# Designing a nanobody against mgp4

The target is GTPase activating protein homolog 4 (mgp4) from Dictyostelium discoideum.

Target sequence: IPIEEIMFKQKSKFPNLDIPYILVLLVNLIKKLDNGMGMKTEGIFRIPGHTSEVNALKKLINEQGEYQFPPDLYSIHPIASLLKLWLREMPQPLIPNYVYDKSLECQSIEEFIVFFKFLPASNQKIITYLAGFLNELVQPDNVVTSKMNLDNVAMVFAPSFLRCDSQDMILANVDREKTLVKLIIEGYLKLS

Starting nanobody, numbered sequentially rather than by an antibody scheme: EVQLVESGGGLVQPGGSLRLSCAASGFTFSDYAMGWFRQAPGQEREFVALISWSGGSTDYSDSAKGRFTISRDNAKNTVYLQMNSLKPEDTGVYFCAASRDYYTESGLYDYWGQGTQVTVSS

Folding the sequences together gives this model.
Amino acid sequence: IPIEEIMFKQKSKFPNLDIPYILVLLVNLIKKLDNGMGMKTEGIFRIPGHTSEVNALKKLINEQGEYQFPPDLYSIHPIASLLKLWLREMPQPLIPNYVYDKSLECQSIEEFIVFFKFLPASNQKIITYLAGFLNELVQPDNVVTSKMNLDNVAMVFAPSFLRCDSQDMILANVDREKTLVKLIIEGYLKLS
Amino acid sequence: EVQLVESGGGLVQPGGSLRLSCAASGFTFSDYAMGWFRQAPGQEREFVALISWSGGSTDYSDSAKGRFTISRDNAKNTVYLQMNSLKPEDTGVYFCAASRDYYTESGLYDYWGQGTQVTVSS
């Protein structure tokens, strides 16, 4: 369902939250699991969770309406996989298709900000939240263990931020999409 | 030009086996997760099996678990589906597909083959 509808439906339970609660839930689980060492998990966001576990988490969240899980029941990989999958399955990507080509022309965070400020408010807030999380994820003290540096993270998250509508251009745009996501992660403080 | 070409389909009796192959070209095969999907007449495409880009992780639909095995050979740019203990319910067109990430949802796959027919009947 569209982001605006999600925000409307959650407002009664989470009136002060300005992004979808599921994003906060999954990010917090990643940070808390493994005695707070979740962001140091080797191959996080690269090693997939088993699809049965990802689907079970997705079904539980959709059916229960509650997002409380015992931390001991879930490993990091299904949770990381679900975060990427949830973003990928939104009706519109975080960076809407109507600015896809323009966004790939950006060579700096400052060029991105020019049109970012005209995106829907929900998109701006989600992008800023994720960029902050991903910036923390790629700090050296996490990367030494996780082996997931900025380049790796940008590559695996590009499909969660952007969607190429032209099958002919998918290969041509892979590196450009990665470069844009790197700019967003590195420049996240300027997005606020 | 990206191409995925399936082969190995055919007519087989219940309890029989088939091995499907999918030859890939036009992209860096080792950077993609590969999936097998199937479609019976009048039905939506359904997930069968999935393998990560290195081959280190695999997943199967409930109907395929224990009977089918997905594998890949990155040196030959080929993904395989070994199908054992075939049932009439397995009848359909089997498609090979490629995606940048590890998905079971058919709509998230970037490239598709033309399909190969598998028919399981007495």

All structures and outcomes here are computed predictions, so experiments might show something different.

## Round 1: E105W

Q: Is E105W predicted to benefit engagement of the target?

A: No, it is detrimental. The binder's E105, in CDR3, only grazes target E89, yet with tryptophan there the nanobody cannot be placed reliably. The bulky ring may disturb the loop. The starting design stays.

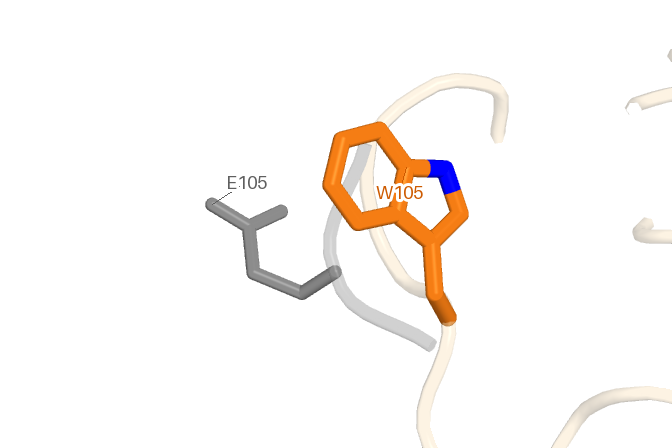
E105W with the old binder laid onto the new pose, the old side chain gray and the new one orange; target residues, blue in other close-ups, are too distant to draw. In every panel, a dashed line is a polar contact in that particular model; only those that persist from model to model count as bonds in the text.

## Round 2: S106G, G107D, L108W

Q: Is the S106G, G107D, L108W variant predicted to improve on the best design so far?

A: No, it is a step backward. The binder's L108 rests against target R88, while its CDR3 neighbours S106 and G107 make no lasting contact. The variant has no dependable pose, so blame cannot be assigned. All three changes are dropped.

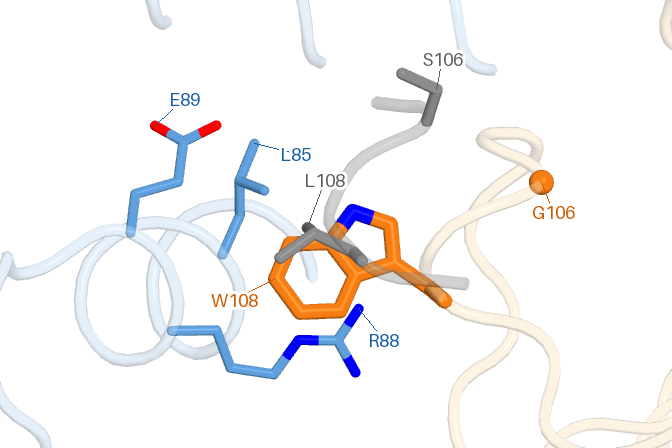
L108W and S106G, with target L85, R88 and E89.

## Round 3: A33E

Q: Is the A33E variant modelled as a weaker or stronger partner for the target?

A: Stronger, it appears. The CDR1 alanine makes no lasting contact, whereas glutamate just reaches target R46. Attraction between their opposite charges may explain the gain. A33E is carried forward.

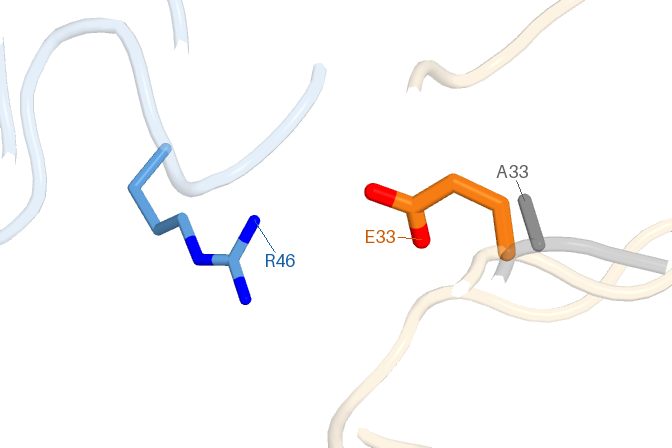
A33E, with target R46.

## Round 4: E33A, S106G, G107D, L108Y

Q: Can E33A, S106G, G107D and L108Y together be expected to benefit binding?

A: Yes, they are beneficial, and all are kept. Binder position 33 gives up its light touch on target R46, and positions 106 and 107 remain out of contact. At 108, leucine meets only target R88, while tyrosine also lies against E89.

This variant differs from that of round 2 only at 108, so tyrosine clearly outdoes tryptophan here. A single ring may fit along those two long target side chains where a double ring is too large.

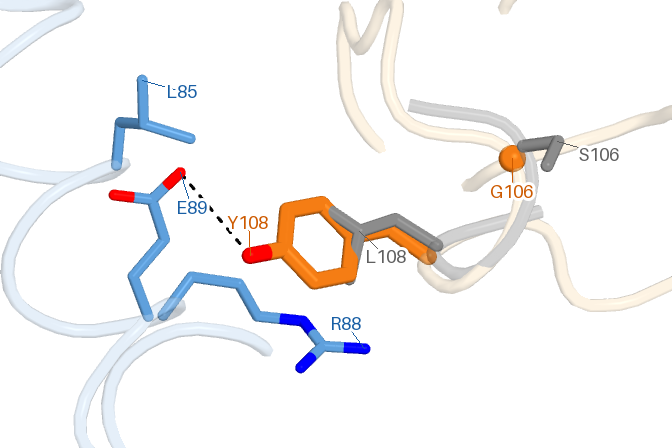
L108Y and S106G, with target L85, R88 and E89.

## Round 5: F27L, S30Y, W53E

Q: Is the F27L, S30Y, W53E variant a predicted improvement on the best design so far?

A: No, it is a large step backward and is discarded. Beforehand, the binder's F27 and S30 in CDR1 brush target L171 and R46 respectively, and its W53 in CDR2 lies against target R46 and P48. Afterward, no reliable pose emerges. Losing the broad tryptophan face is a plausible cause, although that change is not tested alone.

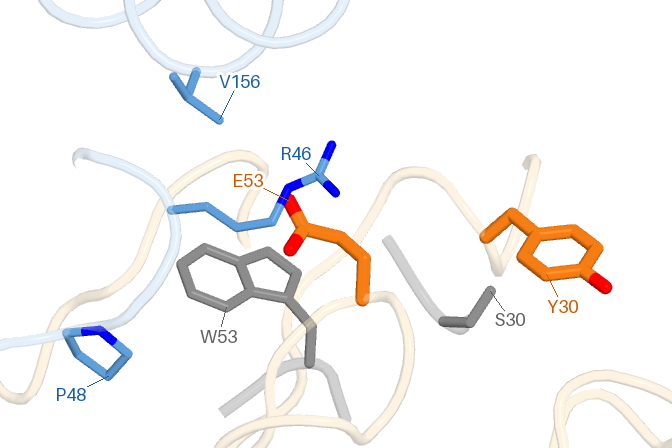
W53E and S30Y, with target R46, P48 and V156.

## Round 6: Y32F, Y108F

Q: Do Y32F and Y108F make a weaker or stronger predicted partner?

A: Weaker, it appears. Each change removes a hydroxyl. Binder position 32, in CDR1, loses its faint contact with target L171 and V174, while F108 still covers target R88 and E89. The binder's D59 loses its hydrogen bond to the backbone of target T51, and its T104 leaves that residue too. This may outweigh new contacts with target H50, K84 and L171. Neither change is kept.

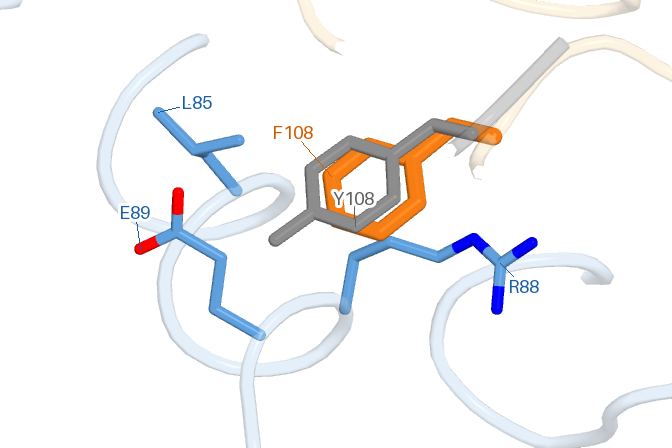
Y108F, with target L85, R88 and E89.

## Round 7: L50F, Y108F

Q: Can L50F with Y108F be regarded as beneficial for predicted binding?

A: No, the pair is detrimental and is dropped. In CDR2, F50 reaches target P48, which leucine does not, and the binder's F108 stays against target R88 and E89. Despite other gains, the binder's S52, D59 and Y103 lose their packing against target P48, T51 and L85 respectively, which may cost more than the new ring adds.

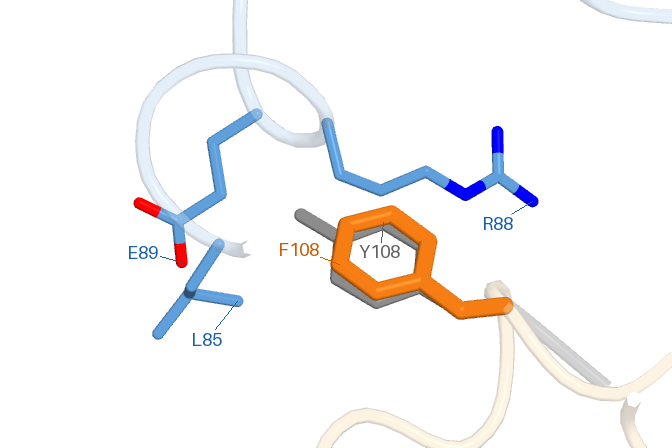
Y108F, shown with target L85, R88 and E89.

## Round 8: L50F, S52T, Y108F

Q: Is the L50F, S52T, Y108F variant predicted to improve on the best design so far?

A: Yes, slightly, and all three changes are kept. The binder's F50 and T52 both sit against target P48, and its F108 retains the tyrosine's contacts. Only S52T separates this variant from round 7, so it makes the difference in this setting. Threonine's extra methyl group may keep it in touch with the proline beside the new ring, where serine loses contact.

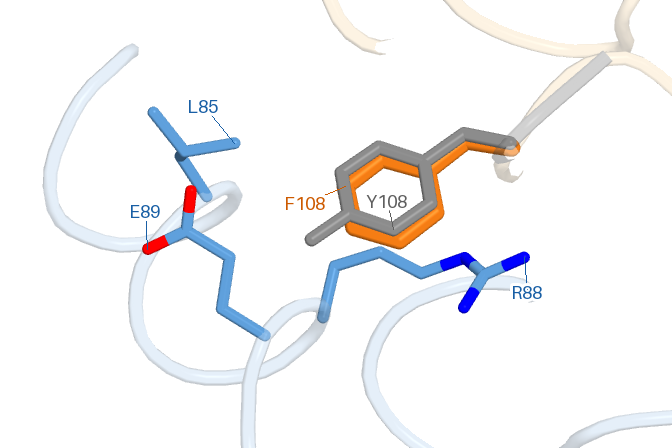
Y108F, alongside target L85, R88 and E89.

## Round 9: Y103W

Q: Is the Y103W variant expected to be a weaker or stronger partner?

A: Weaker, it appears, so tyrosine stays. This CDR3 tyrosine rests on target R88, and tryptophan spreads across K84 and L85 as well. However, the binder's D59, Y102 and Y111 lose packing against target T51, I47 and L171 respectively. The larger ring may gain its contacts by shifting the rest of the interface.

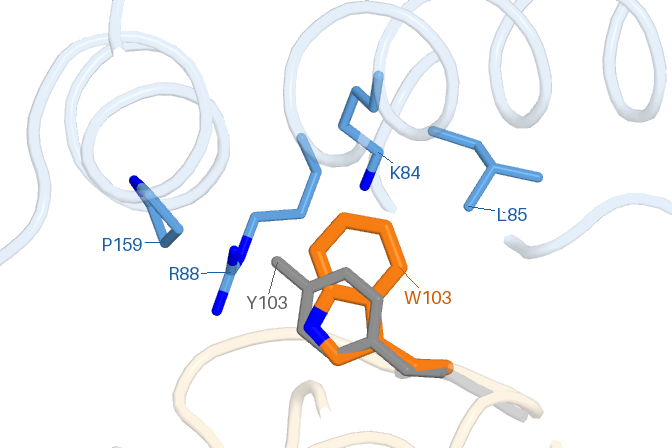
Y103W, with target K84, L85, R88 and P159.

## Round 10: D107E

Q: Is D107E predicted to benefit engagement of the target?

A: No, it is inconsequential. Neither acid at this CDR3 position holds a contact with the target, and the charge is unchanged, which probably explains why the extra length matters little. The binder keeps D107.

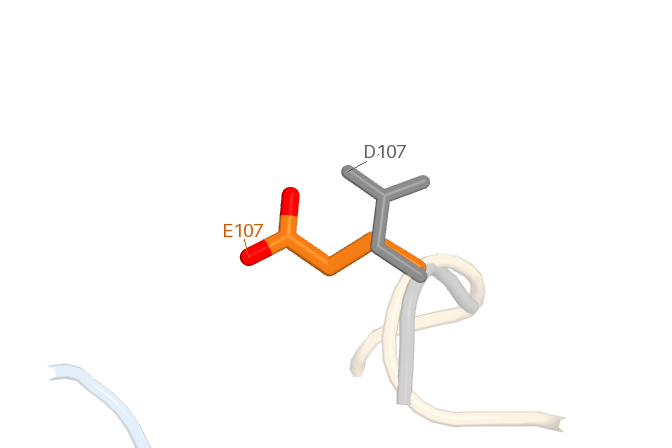
D107E, with no target residue near enough to draw.

## Round 11: F50L

Q: Is the F50L variant a predicted improvement on the best design so far?

A: No, it is a step backward. Phenylalanine presses against target P48, while leucine only skims it. This single change supports keeping the binder's F50, probably because a flat aromatic face pairs well with a proline ring.

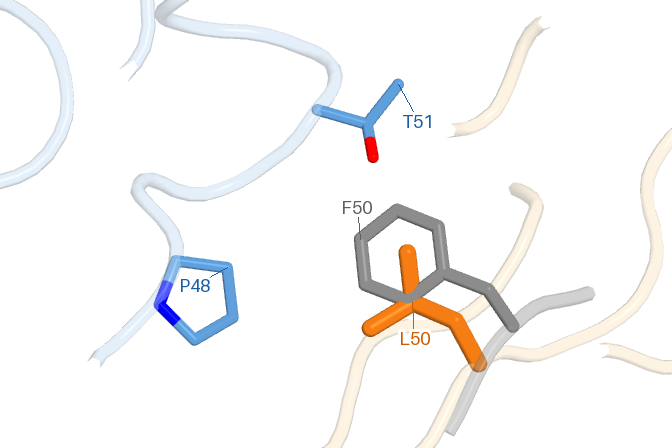
F50L, with target P48 and T51.

## Round 12: S54D, G55S, S57E

Q: Do S54D, G55S and S57E give a weaker or stronger modelled partner?

A: Slightly stronger, it appears, and all three CDR2 changes are carried forward. Binder positions 54 and 55 have no stable contact before or after. At 57, serine meets target P48, and the longer glutamate reaches I47 too. The binder's Y102 also gains contact with target S81. Added negative charge near target R46 may help, but no single change can be credited.

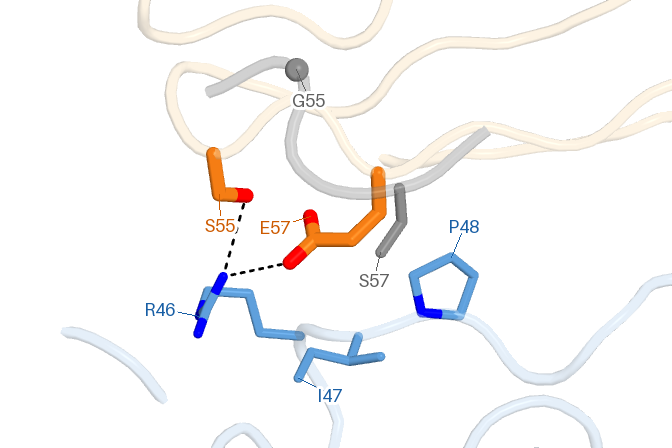
S57E and G55S, with target R46, I47 and P48.

## Round 13: E57S, Y103W

Q: Can E57S with Y103W be expected to benefit binding?

A: No, the pair is detrimental and is set aside. The binder's W103 again spans target K84, L85 and R88, but shortening binder residue 57 gives up target I47. Even a new salt bridge from binder D54 to target R46 does not rescue the variant. Either change could be responsible.

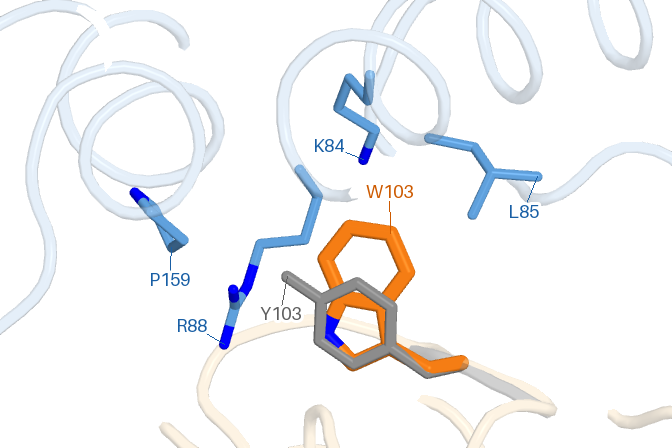
Y103W, shown with target K84, L85, R88 and P159.

## Round 14: D31S

Q: Is the D31S variant predicted to improve on the best design so far?

A: No, it is roughly equal. Neither side chain at this CDR1 position engages the target steadily, so its charge seems to contribute little. The binder keeps D31.

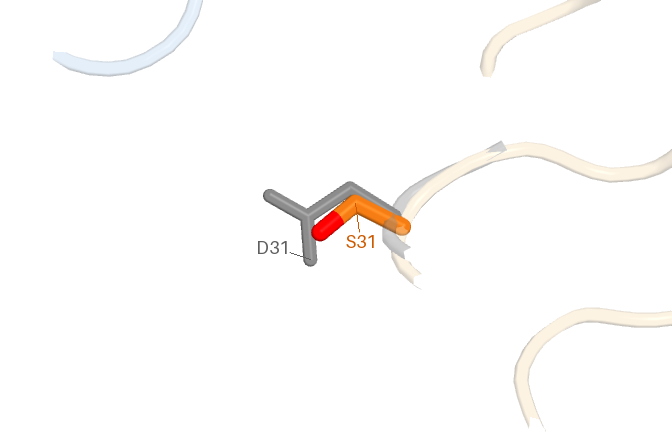
D31S, with no target residue close enough to show.

## Round 15: Y32F

Q: Is the Y32F variant a weaker or stronger predicted partner?

A: Apparently neither. Both rings lie against target L171, which suggests that this hydrophobic contact does not need the hydroxyl. A salt bridge from binder D54 to target R46 appears without evident benefit. Tyrosine stays.

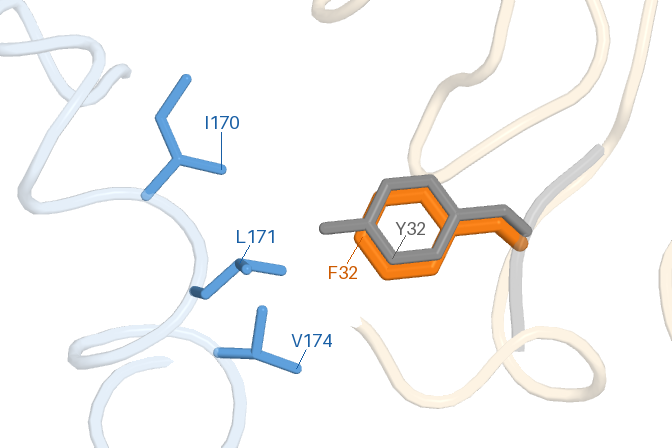
Y32F, with target I170, L171 and V174.

## Round 16: E105P

Q: Can E105P be regarded as beneficial for predicted binding?

A: No, it is severely detrimental and is rejected. The binder's E105 has no lasting target contact, yet proline leaves the nanobody without a reliable pose. Contacts do not explain this. Since tryptophan also fails here in round 1, the shape of CDR3 may tolerate neither bulk nor a constrained backbone at this position.

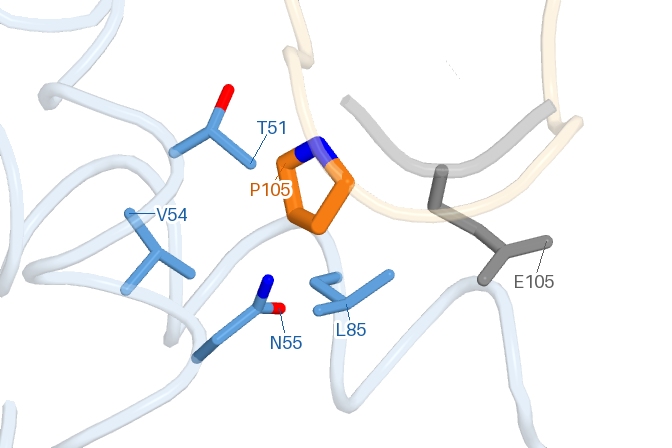
E105P with the old binder laid onto the new pose, showing target T51, V54, N55 and L85.

## Round 17: T28R, K65R

Q: Is the T28R, K65R variant a predicted improvement on the best design so far?

A: Yes, a slight one, and both changes are kept. In CDR1, threonine makes no lasting contact, whereas the long, positive R28 forms a salt bridge with target D175. Framework position 65 stays out of contact. The bridge is the likelier cause, although neither change is tested alone.

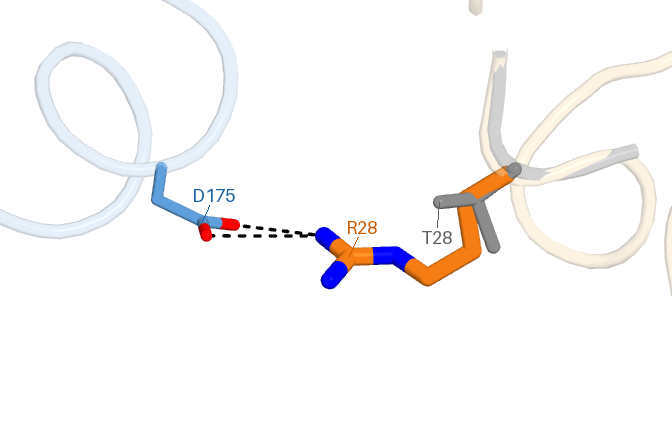
T28R, with target D175.

## Round 18: R28T, F50W, R65K

Q: Do R28T, F50W and R65K give a weaker or stronger modelled partner?

A: Much weaker, it appears, and none is kept. The two reversions remove the bridge to target D175, but undo only a slight gain, which points to F50W for most of the loss. The binder's W50 still meets target P48 and adds a hydrogen bond to target T51, yet its neighbours W53 and E57 lose target V156 and I47 respectively. The larger ring probably crowds CDR2.

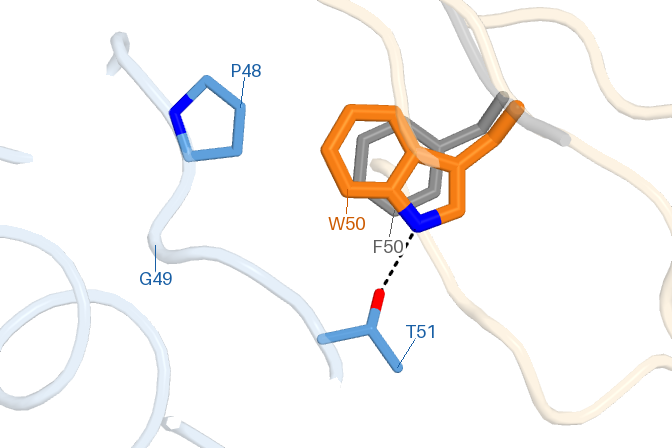
F50W, with target P48, G49 and T51.

## Round 19: R28T, Y32W, R65K, Y103W

Q: Can R28T, Y32W, R65K and Y103W together be expected to benefit binding?

A: Yes, they are beneficial, and all are kept. The bridge to target D175 goes, and binder position 65 remains out of contact. The binder's W32 takes over the tyrosine's place on target L171, while its W103 extends from target R88 to K84 and L85.

Variants carrying Y103W fare worse in rounds 9 and 13, so the two tryptophans may work together. Y32W is never tested alone, however, and could itself supply the gain.

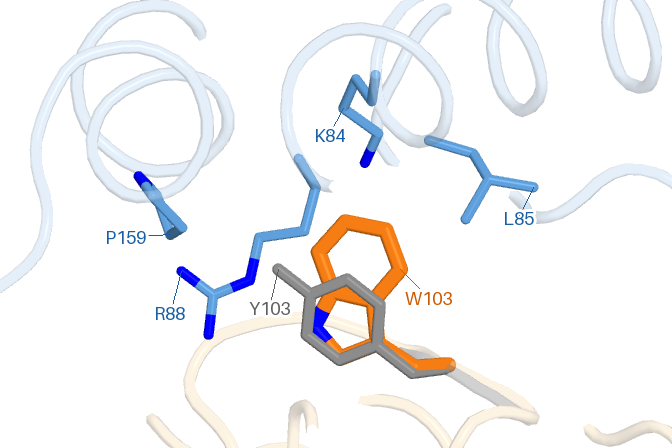
Y103W, alongside target K84, L85, R88 and P159.

## The resulting design

The round 19 design is the best overall. It is predicted to be far better than the start, and its interface is modelled with confidence.

Final sequence: EVQLVESGGGLVQPGGSLRLSCAASGFTFSDWAMGWFRQAPGQEREFVAFITWDSGETDYSDSAKGRFTISRDNAKNTVYLQMNSLKPEDTGVYFCAASRDYWTEGDFYDYWGQGTQVTVSS

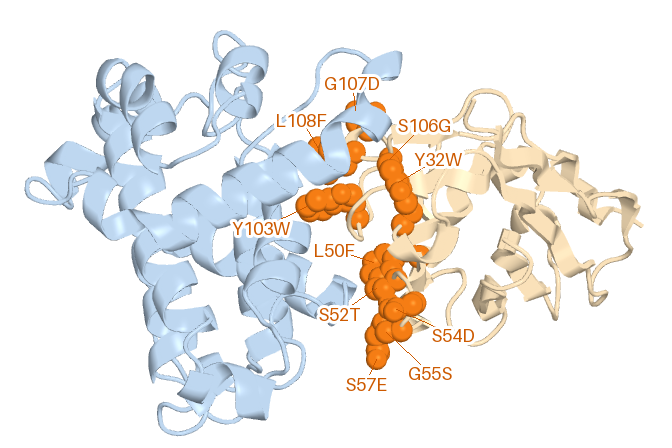
The whole final complex, with the target pale blue, the binder pale orange and side chains that differ from the start as orange spheres.

## What this target wants from a binder

Along the target's stretch from R46 to T51, the predictions favor a closely fitted CDR2. The binder's F50 and T52 share target P48, and at position 50 phenylalanine outperforms both leucine and tryptophan. The broad ring of binder W53 covers target R46 and V156, the long binder E57 reaches target I47 and P48, and binder D59 hydrogen bonds to target T51.

On the target helix from S81 to E89, they favor aromatic CDR3 side chains beside an acid. Binder D101 forms a salt bridge with target K84, and binder Y102 hydrogen bonds to target S81 and K84. A single ring at binder position 108 suits target R88 and E89. Tryptophan at binder position 103 is favored only in the variant that also carries W32.

Around target L171, they favor hydrophobic cover from the binder's V2, F27 and W32. Nearby, binder D110 and Y111 rest on target I170, and the positive binder R100 pairs with target E177.

The predictions argue against tryptophan at binder positions 50 and 108, against tryptophan or proline at 105, and against the combination of F27L, S30Y and W53E. Mild changes at 31 and 107 make little difference. Added contacts alone are a poor guide, since a larger ring can reach more of the target while its neighbours lose their fit.